The starting design is a 123-residue nanobody directed at elongation factor 1-beta from the TACK group of archaea.

Starting design: QVQLVESGGGLVQAGGSLRLSCAASGSLSGISPMGWYRQAPGKERELVAAISIKGRSYYADSVKGRFTISRDNAKNTVYLQMNSLKPEDTAVYYCNFEVYDPDDFLKDPYHYWGKGTPVTVSS

Target: MAENALLIEIIPDDPDVNLDEILKKIQDTLPADVTLKDYKVEPFVFGLNKLKIMLIIPEKEGLTTEIEETINSIPGISAEILSITRL

In silico complex, binder last:
Amino acid sequence: MAENALLIEIIPDDPDVNLDEILKKIQDTLPADVTLKDYKVEPFVFGLNKLKIMLIIPEKEGLTTEIEETINSIPGISAEILSITRL
Amino acid sequence: QVQLVESGGGLVQAGGSLRLSCAASGSLSGISPMGWYRQAPGKERELVAAISIKGRSYYADSVKGRFTISRDNAKNTVYLQMNSLKPEDTAVYYCNFEVYDPDDFLKDPYHYWGKGTPVTVSS
């Protein structure tokens, strides 16, 4: 089955947003056929940290949009897709 | 490789305005975010403003309300509109792009820097 690697960057609205809790919420809300492969929390700007995640997803019409909308529905953060790579 | 060319700097009186531009060329896949830094003589380089691919902007407290960052993704260009300039804004302004390795996102991003455009604000 064809799969894609989806690199997503998540930036909190302010420094008191707990990115570990955000990561857990993301894992709890993603569709069952989406796998969290890896993640990293790293410094960003102005006292913020950012969370990068790598998702392995099947090639499915609309799934990338659904994932982006699902993650962006979480209060206190903004998510952007940085890249999509076929595996 | 990515190449960055800044323009728009110069000499301006306090209270005046300047608009900086930074055009990027080359292999741009995976570039985010874009930002403007400045370095005054004898000081460390500091981040002034950053903007995401989707246009979300972030500012240093010292420039909020006076500076506006924007981008034109079709032209791969980032802008910094600087209004109500103060002598404290005098610095060389640099633009910056980050490029991530999609195969190993745990690696630190690659940073591309422009050569800088000097801005002098006279009192």
């Amino acid at each position: 089955m064809a799969e894609n690697a989806l690199l997503i960057e998540i930036i909190p609205d302010d420094p008191d947003v707990n990115l570990d809790e955000i990561l857990k919420k993301i894992q709890d809300t993603l569709p069952a056929d989406v796998t969290l492969k890896d993640y990293k929390v790293e410094p960003f700007v102005f006292g913020l940290n950012k969370l990068k995640i790598m998702l392995i997803i099947p090639e499915k019409e609309g799934l990338t949009t659904e994932i982006e909308e699902t993650i962006n529905s979480i209060p206190g953060i903004s998510a952007e897709i940085l890249s999509i790579t076929r595996l | 490789q990515v190449q960055l060319v800044e323009s728009g700097g110069g000499l301006v009186q306090a209270g005046g305005s300047l608009r900086l531009s930074c055009a990027a060329s080359g292999s741009l896949s995976g570039i985010s975010p874009m930002g403007w830094y400045r370095q005054a003589p004898g000081k460390e380089r500091e981040l002034v403003a950053a903007i995401s691919i989707k246009g979300r902007s972030y500012y240093a407290d010292s420039v909020k309300g006076r500076f506006t960052i924007s981008r034109d993704n079709a032209k791969n260009t980032v802008y910094l509109q600087m209004n109500s300039l103060k002598p404290e804004d005098t610095a060389v302004y640099y633009c910056n792009f980050e490029v991530y390795d999609p195969d190993d996102f745990l690696k630190d991003p690659y940073h591309y820097w422009g050569k800088g455009t000097p801005v002098t604000v006279s009192s």

All structures and effects on binding here are computed, so they are plausible estimates rather than measurements. Numbering runs sequentially along each chain, not by an antibody scheme.

The nanobody sits mainly on the target's beta strands. Its Pro33, Leu47, Tyr58 and Ala60 gather around a hydrophobic patch formed by target Phe44, Val45 and Phe46. CDR2 makes polar contacts with target Asp13, Glu68, Ser78 and Glu80, while CDR3 lies across target Leu7, Lys40, Lys50, Lys52 and Met54. Mutations are always in the binder and are made on the template, the best design so far.

## Mutant 1

Tyr58 to Asp and Leu106 to Phe. Tyr58 rests on the hydrophobic patch and target Ile11 and Leu48; Leu106 touches target Asp38 and Lys40.

Predicted binding is greatly reduced, and the template stays. The nanobody has no reliable placement, so new contacts cannot be read. Burying a carboxylate among hydrophobic residues is a likely cost, though Phe106 may contribute.

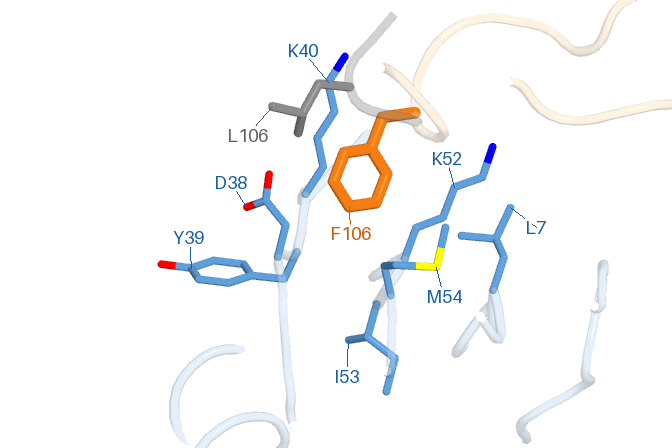
Leu106 to Phe, with the old side chain gray, the new one orange, and target residues including Asp38 and Lys40 blue. Only one of the repeated predictions is pictured each time, with dashes for its possible hydrogen bonds; a bond that most other predictions lack is treated as absent in the text.

## Mutant 2

Ser32 to Asp, Asp103 to Tyr and Phe105 to Val. Ser32 grazes target Glu9 and Leu82, Asp103 has no lasting partner, and Phe105 lies on target Leu7, Lys52 and Met54.

This mutant comes out far ahead in the prediction and becomes the template. Asp32 forms a salt bridge with target Lys50 and touches Leu82, despite the target's nearby Glu9 and Glu80. Tyr103 meets target Thr85, Val105 adds target Asp38 and Tyr39, and binder Tyr100 now reaches target Leu7 and the Leu82 backbone. The smaller valine may let CDR3 settle better, but no single mutation can be credited.

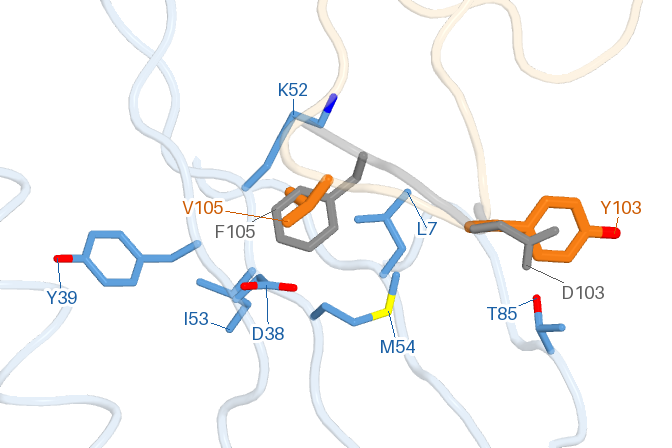
Phe105 to Val and Asp103 to Tyr, with target Leu7, Asp38, Tyr39 and Thr85.

## Mutant 3

Tyr100 to Phe, Val105 to Lys and Leu106 to Lys. Tyr100 hydrogen-bonds to the target's Leu82 backbone, Val105 spans target Leu7, Asp38, Tyr39, Lys52 and Met54, and Leu106 contacts target Asp38 and Lys40.

Predicted affinity decreases sharply. Phe100 keeps the ring's packing but loses the hydrogen bond, Lys105 retains only target Leu7 and Met54, and Lys106 hardly engages. The added positive charges probably sit poorly near target Lys40 and Lys52.

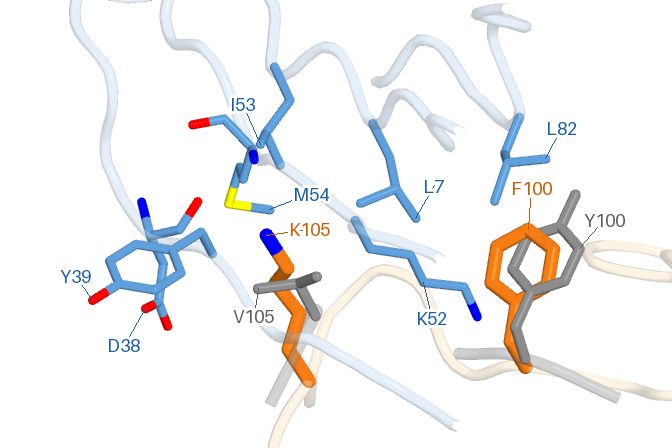
Val105 to Lys and Tyr100 to Phe, with target Leu7, Lys52, Met54 and Leu82.

## Mutant 4

Tyr100 to Leu and Leu106 to Ala. Tyr100 lies against target Leu7 and Leu82, and Leu106 against target Asp38.

The pair is expected to hurt. Leu100 still packs, now also against target Lys52, but cannot hydrogen-bond as tyrosine does. Ala106 keeps the backbone bond to target Lys40 and lets go of Asp38. Binder Asp32 also loses its salt bridge, so weaker polar anchoring may be part of the cost.

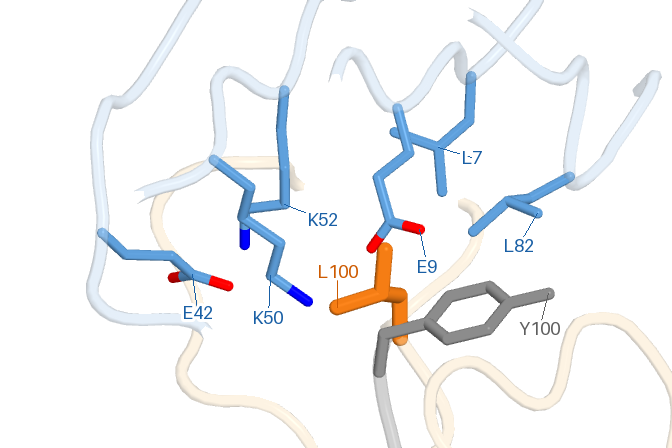
Tyr100 to Leu, with target Leu7, Lys50, Lys52 and Leu82.

## Mutant 5

Asp32 to Leu, Tyr58 to Phe and Tyr100 to Trp. Asp32 pairs with target Lys50, Tyr58 covers the hydrophobic patch, and Tyr100 bonds to target Leu82.

The mutant comes out behind in the prediction. Phe58 and Trp100 preserve the packing, but Leu32 finds no stable partner. The missing salt bridge at 32 and hydrogen bond at 100 look like the likelier causes.

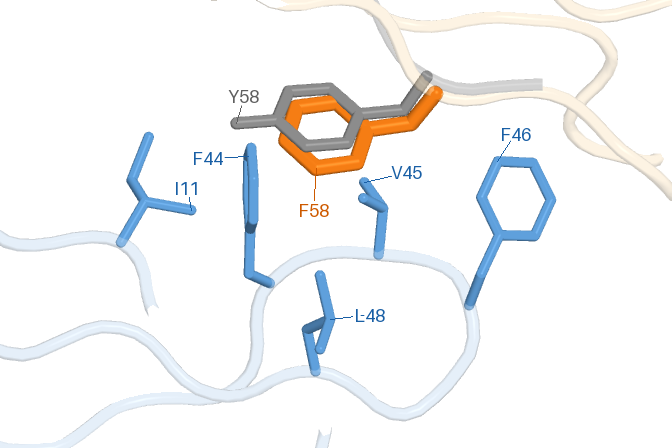
Tyr58 to Phe, with target Ile11, Phe44, Val45 and Phe46.

## Mutant 6

Glu98 to Gln and Tyr100 to Lys. Glu98 forms a salt bridge with target Lys50, close to target Glu42; Tyr100 contacts target Leu7 and Leu82.

Predicted binding is much reduced. Gln98 disengages, Lys100 only brushes target Leu82, and CDR2 loses hydrogen bonds to target Glu80. Removing an acid and adding a base near target Lys50 probably compounds the loss of the ring.

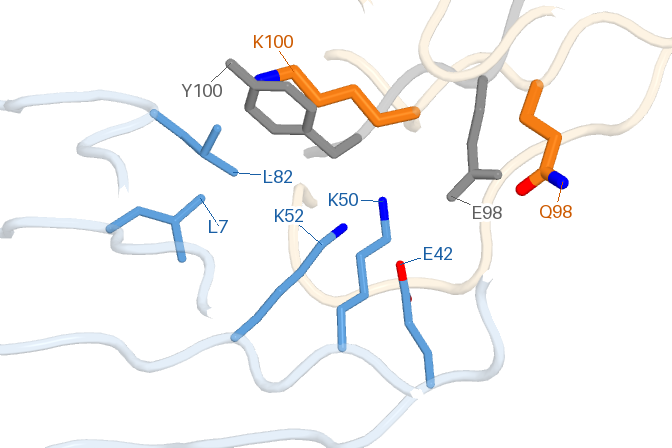
Tyr100 to Lys and Glu98 to Gln, with target Glu42, Lys50 and Leu82.

## Mutant 7

Tyr59 to Asn and Tyr103 to Glu. Tyr59 skims target Phe46, and Tyr103 leans on target Thr85.

Predicted binding is essentially unchanged, and the template is kept. Both replacements make the same contacts as before despite their different chemistry, which suggests that neither position needs an aromatic ring.

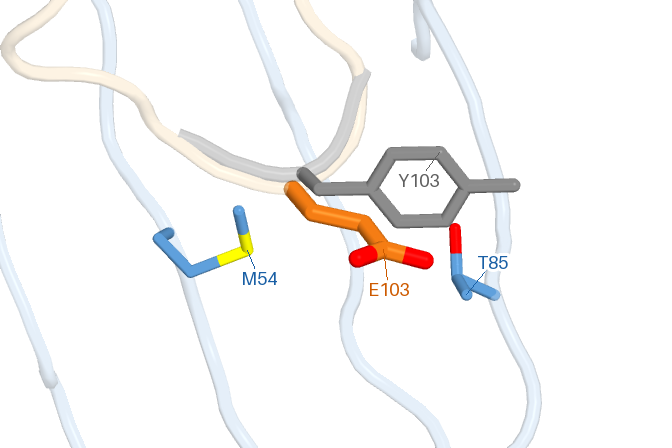
Tyr103 to Glu, with target Met54 and Thr85.

## Mutant 8

Tyr58 to Asp and Tyr100 to Lys. The first ring covers the hydrophobic patch, the second target Leu7 and Leu82.

The prediction puts this mutant far behind, with no dependable binding mode. Charged groups are costly to strip of water, and placing them against both nonpolar surfaces probably undermines the interface.

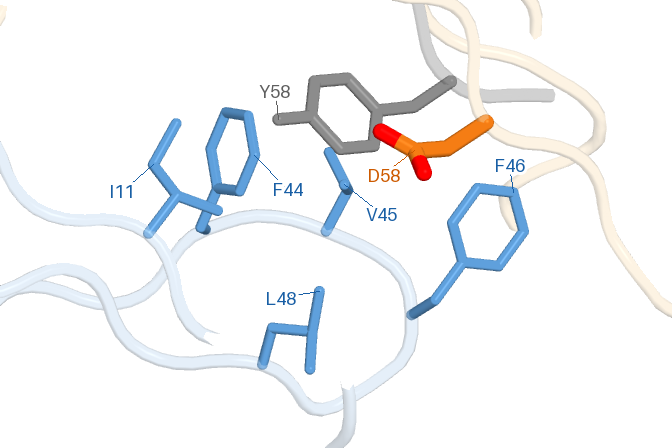
Tyr58 to Asp, with target Phe44, Val45, Phe46 and Leu48.

## Mutant 9

Ser52 to Tyr, Tyr58 to Met and Val105 to Arg. Ser52 hydrogen-bonds to target Glu80, Tyr58 sits on the patch, and Val105 nestles beside target Tyr39 and Lys52.

Together these are expected to hurt badly. The complex is too uncertain to assign contacts. Crowding at 52, loss of the ring at 58 and a positive charge near the target's lysines are all possible reasons.

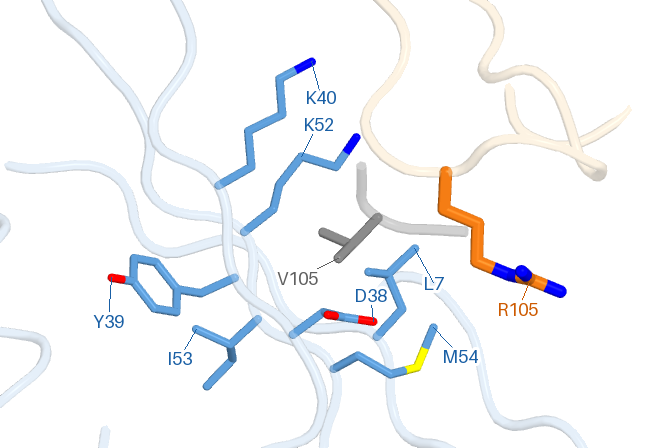
Val105 to Arg, laid onto the template's pose, with target Asp38, Lys40 and Lys52.

## Mutant 10

Pro33 to Met, Glu98 to Tyr and Pro102 to Tyr. Pro33 touches target Phe44, Glu98 pairs with target Lys50, and Pro102 lightly brushes target Leu7, Met54, Ser83 and Thr85.

There is a large decrease in predicted affinity. Met33 still meets target Phe44, Tyr98 trades the salt bridge for a hydrogen bond and packing, and Tyr102 grazes target Thr85, which binder Tyr103 releases. Losing the prolines may loosen the loops, though the contacts alone do not explain so large a drop.

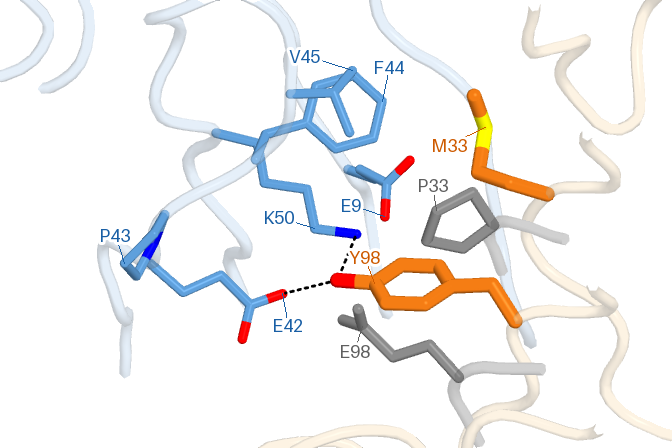
Glu98 to Tyr and Pro33 to Met, with target Glu42, Phe44 and Lys50.

## Mutant 11

Tyr58 to Val and Val105 to Tyr. Tyr58 spreads over the patch, while Val105 fits among target Leu7, Tyr39 and Lys52.

Predicted binding is strongly reduced, and no trustworthy pose emerges. Valine may be too short to cover the patch, and tyrosine too bulky for position 105.

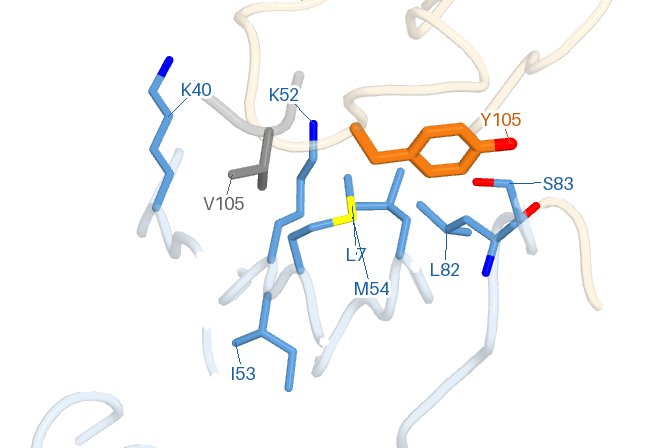
Val105 to Tyr, laid onto the template's pose, with target Leu7, Lys52 and Met54.

## Mutant 12

Tyr58 to Trp, Tyr100 to Leu and Pro102 to Ser. Tyr58 contacts the patch, Tyr100 holds target Leu7 and Leu82, and Pro102 makes only glancing contact.

Predicted affinity decreases. Trp58 covers the patch and adds target Ile11, while Ser102 stays marginal. Leu100 shifts to target Lys52, and binder Asp32 loses its salt bridge, so the trouble plausibly centres on position 100.

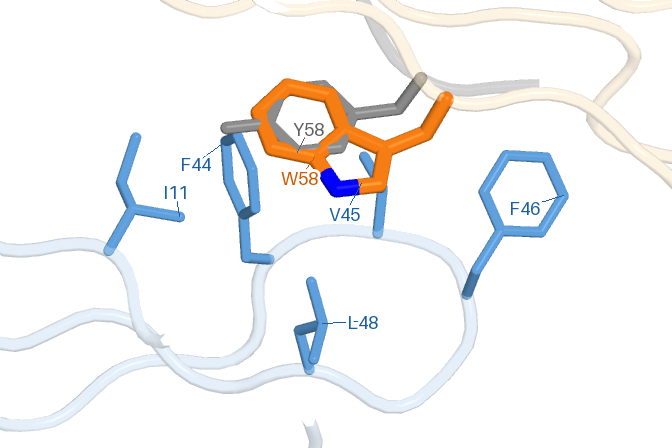
Tyr58 to Trp, with target Ile11, Phe44 and Phe46.

## Mutant 13

Ser52 to His and Arg56 to Ser. Ser52 bonds to target Glu80; Arg56 makes a salt bridge with target Asp13 and a hydrogen bond with target Ser78.

This pair falls behind the template in the prediction. His52 hydrogen-bonds to target Glu9 and lies against target Ile11 and Glu80, but Ser56 holds nothing steadily. The new contacts apparently do not repay the loss of the arginine's interactions and of binder Asp32's salt bridge.

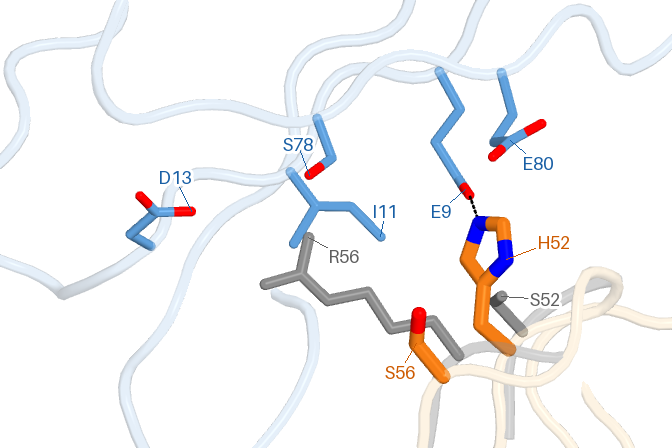
Ser52 to His and Arg56 to Ser, with target Glu9, Asp13, Ser78 and Glu80.

## Mutant 14

Tyr58 to Trp and Tyr100 to Leu, this time keeping Pro102. Tyr58 rests on the patch, and Tyr100 on target Leu7 and Leu82.

Predicted binding is reduced, as in mutant 12, so that setback does not require Ser102. Trp58 again covers the patch. Leu100 touches target Lys52 and Leu82 without the backbone hydrogen bond. Binder Asp32 loses its salt bridge with each Leu100 mutant, which points toward the leucine without clearing the tryptophan.

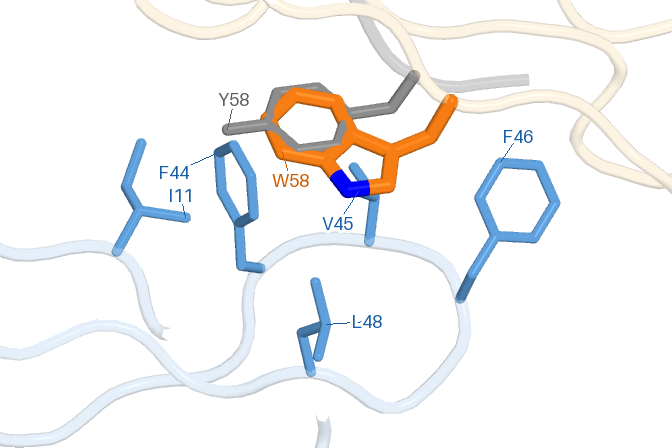
Tyr58 to Trp, with target Phe44, Val45, Phe46 and Leu48.

## Mutant 15

Ser52 to Thr and Ile53 to Leu. Ser52 hydrogen-bonds to target Glu80, and binder Ile53 only just reaches target Glu80 and Leu82.

Predicted affinity increases, and both mutations join the template. Thr52 keeps the hydrogen bond and adds packing against target Phe44, while Leu53 settles onto target Leu82. An extra methyl group and a shifted branch probably fill small gaps while sparing the polar contact.

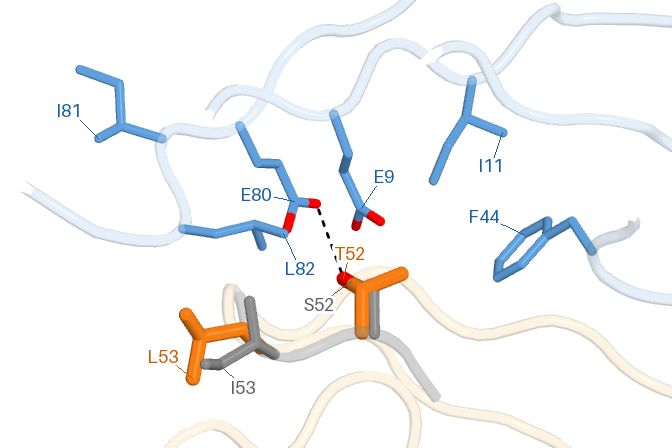
Ser52 to Thr and Ile53 to Leu, with target Phe44, Glu80 and Leu82.

## Mutant 16

Tyr58 to His and Tyr110 to Lys. Tyr58 lies on target Phe44, Val45 and Phe46; Tyr110 has no regular contact with the target.

The mutant comes out about level in the prediction and is not carried forward. His58 covers the same patch, Lys110 stays unengaged, and binder Arg56 gains a salt bridge with target Glu80. A flat ring at 58 seems to matter more than tyrosine itself.

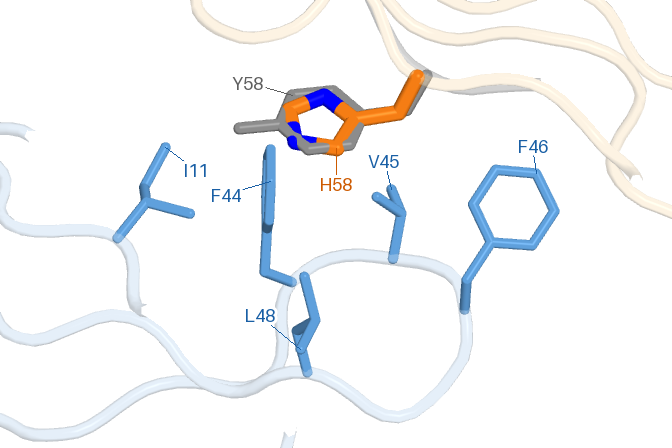
Tyr58 to His, with target Phe44, Val45 and Phe46.

## Mutant 17

Asp32 to Ser, Leu53 to Arg and Val105 to Phe. Asp32 pairs with target Lys50, Leu53 touches target Leu82, and Val105 contacts target Leu7, Asp38, Tyr39 and Lys52.

These mutations are expected to hurt severely. Ser32 loses the salt bridge, and Arg53 exchanges packing for a hydrogen bond to the target's Leu82 backbone. Phe105 touches more of the target, yet binder Leu106 leaves target Asp38. Two of the mutations undo changes from mutant 2, supporting a role for Asp32, Val105 or both, although Arg53 may share the blame.

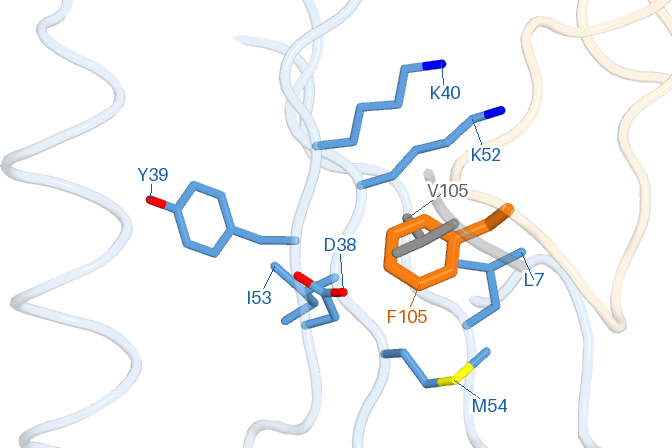
Val105 to Phe, with target Leu7, Asp38, Lys40 and Met54.

## Mutant 18

Val105 to Trp and Lys107 to Tyr. Val105 sits among target Leu7, Asp38, Tyr39 and Lys52, while Lys107 skims target Lys40 and Lys52.

The prediction places this mutant behind. Trp105 keeps valine's partners and adds target Met54, and Tyr107 remains peripheral. Binder Asp108 now lies near target Glu42, so the added bulk may nudge the loop into charge repulsion.

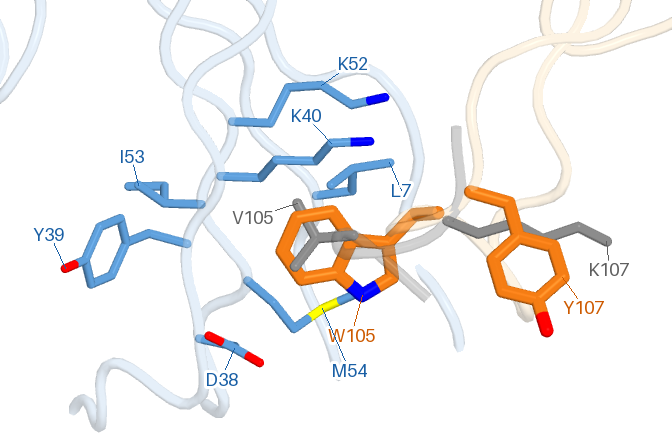
Val105 to Trp and Lys107 to Tyr, with target Lys40, Lys52 and Met54.

## Mutant 19

Tyr59 to Asp and Tyr103 to Met. Tyr59 grazes target Phe46, and Tyr103 rests on target Thr85.

Predicted affinity holds about steady, so the template stands. Asp59 stays marginal, and Met103 adds target Ala5 with no evident benefit. As in mutant 7, both positions appear tolerant.

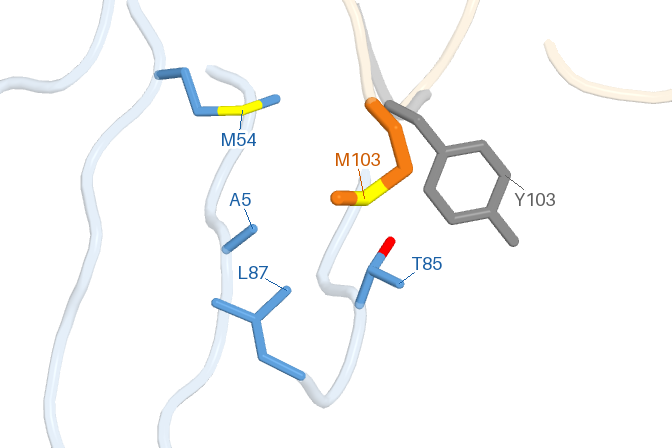
Tyr103 to Met, with target Ala5, Met54, Thr85 and Leu87.

## The resulting design

The best design is mutant 15, which has a confidently modelled interface and comes out far ahead of the start in the prediction. It carries Ser32 to Asp, Ser52 to Thr, Ile53 to Leu, Asp103 to Tyr and Phe105 to Val.

Final design: QVQLVESGGGLVQAGGSLRLSCAASGSLSGIDPMGWYRQAPGKERELVAAITLKGRSYYADSVKGRFTISRDNAKNTVYLQMNSLKPEDTAVYYCNFEVYDPYDVLKDPYHYWGKGTPVTVSS

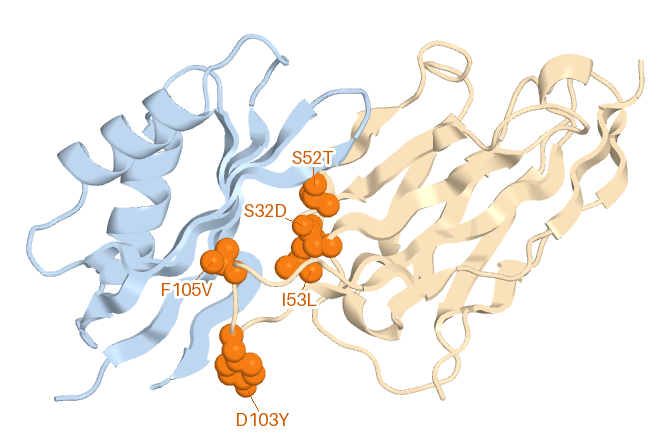
The whole final complex, with the target pale blue, the binder pale orange and the side chains that differ from the start as orange spheres.

## What the predictions favor

These preferences are inferred from mutations made in combination. The predictions favor an aromatic ring at binder position 58, over target Phe44, Val45 and Phe46, where histidine appears to serve about as well as tyrosine. At 100 they favor tyrosine specifically, which both packs against target Leu7 and Leu82 and bonds to the backbone. At 105, compact valine fares best, even though larger rings can touch more of the target.

Around these anchors, the favored binder has an acid at 32 facing target Lys50, a small hydroxyl-bearing residue at 52 for target Glu80, and leucine at 53 against target Leu82. Binder Pro33, Arg56, Glu98 and Leu106 seem worth keeping, while 59, 103 and 110 leave room for variation.

The predictions argue against nonaromatic residues at 58, any tested replacement of Tyr100, bulk at 52 or 105, and new positive charge where CDR3 faces target Lys40, Lys50 and Lys52.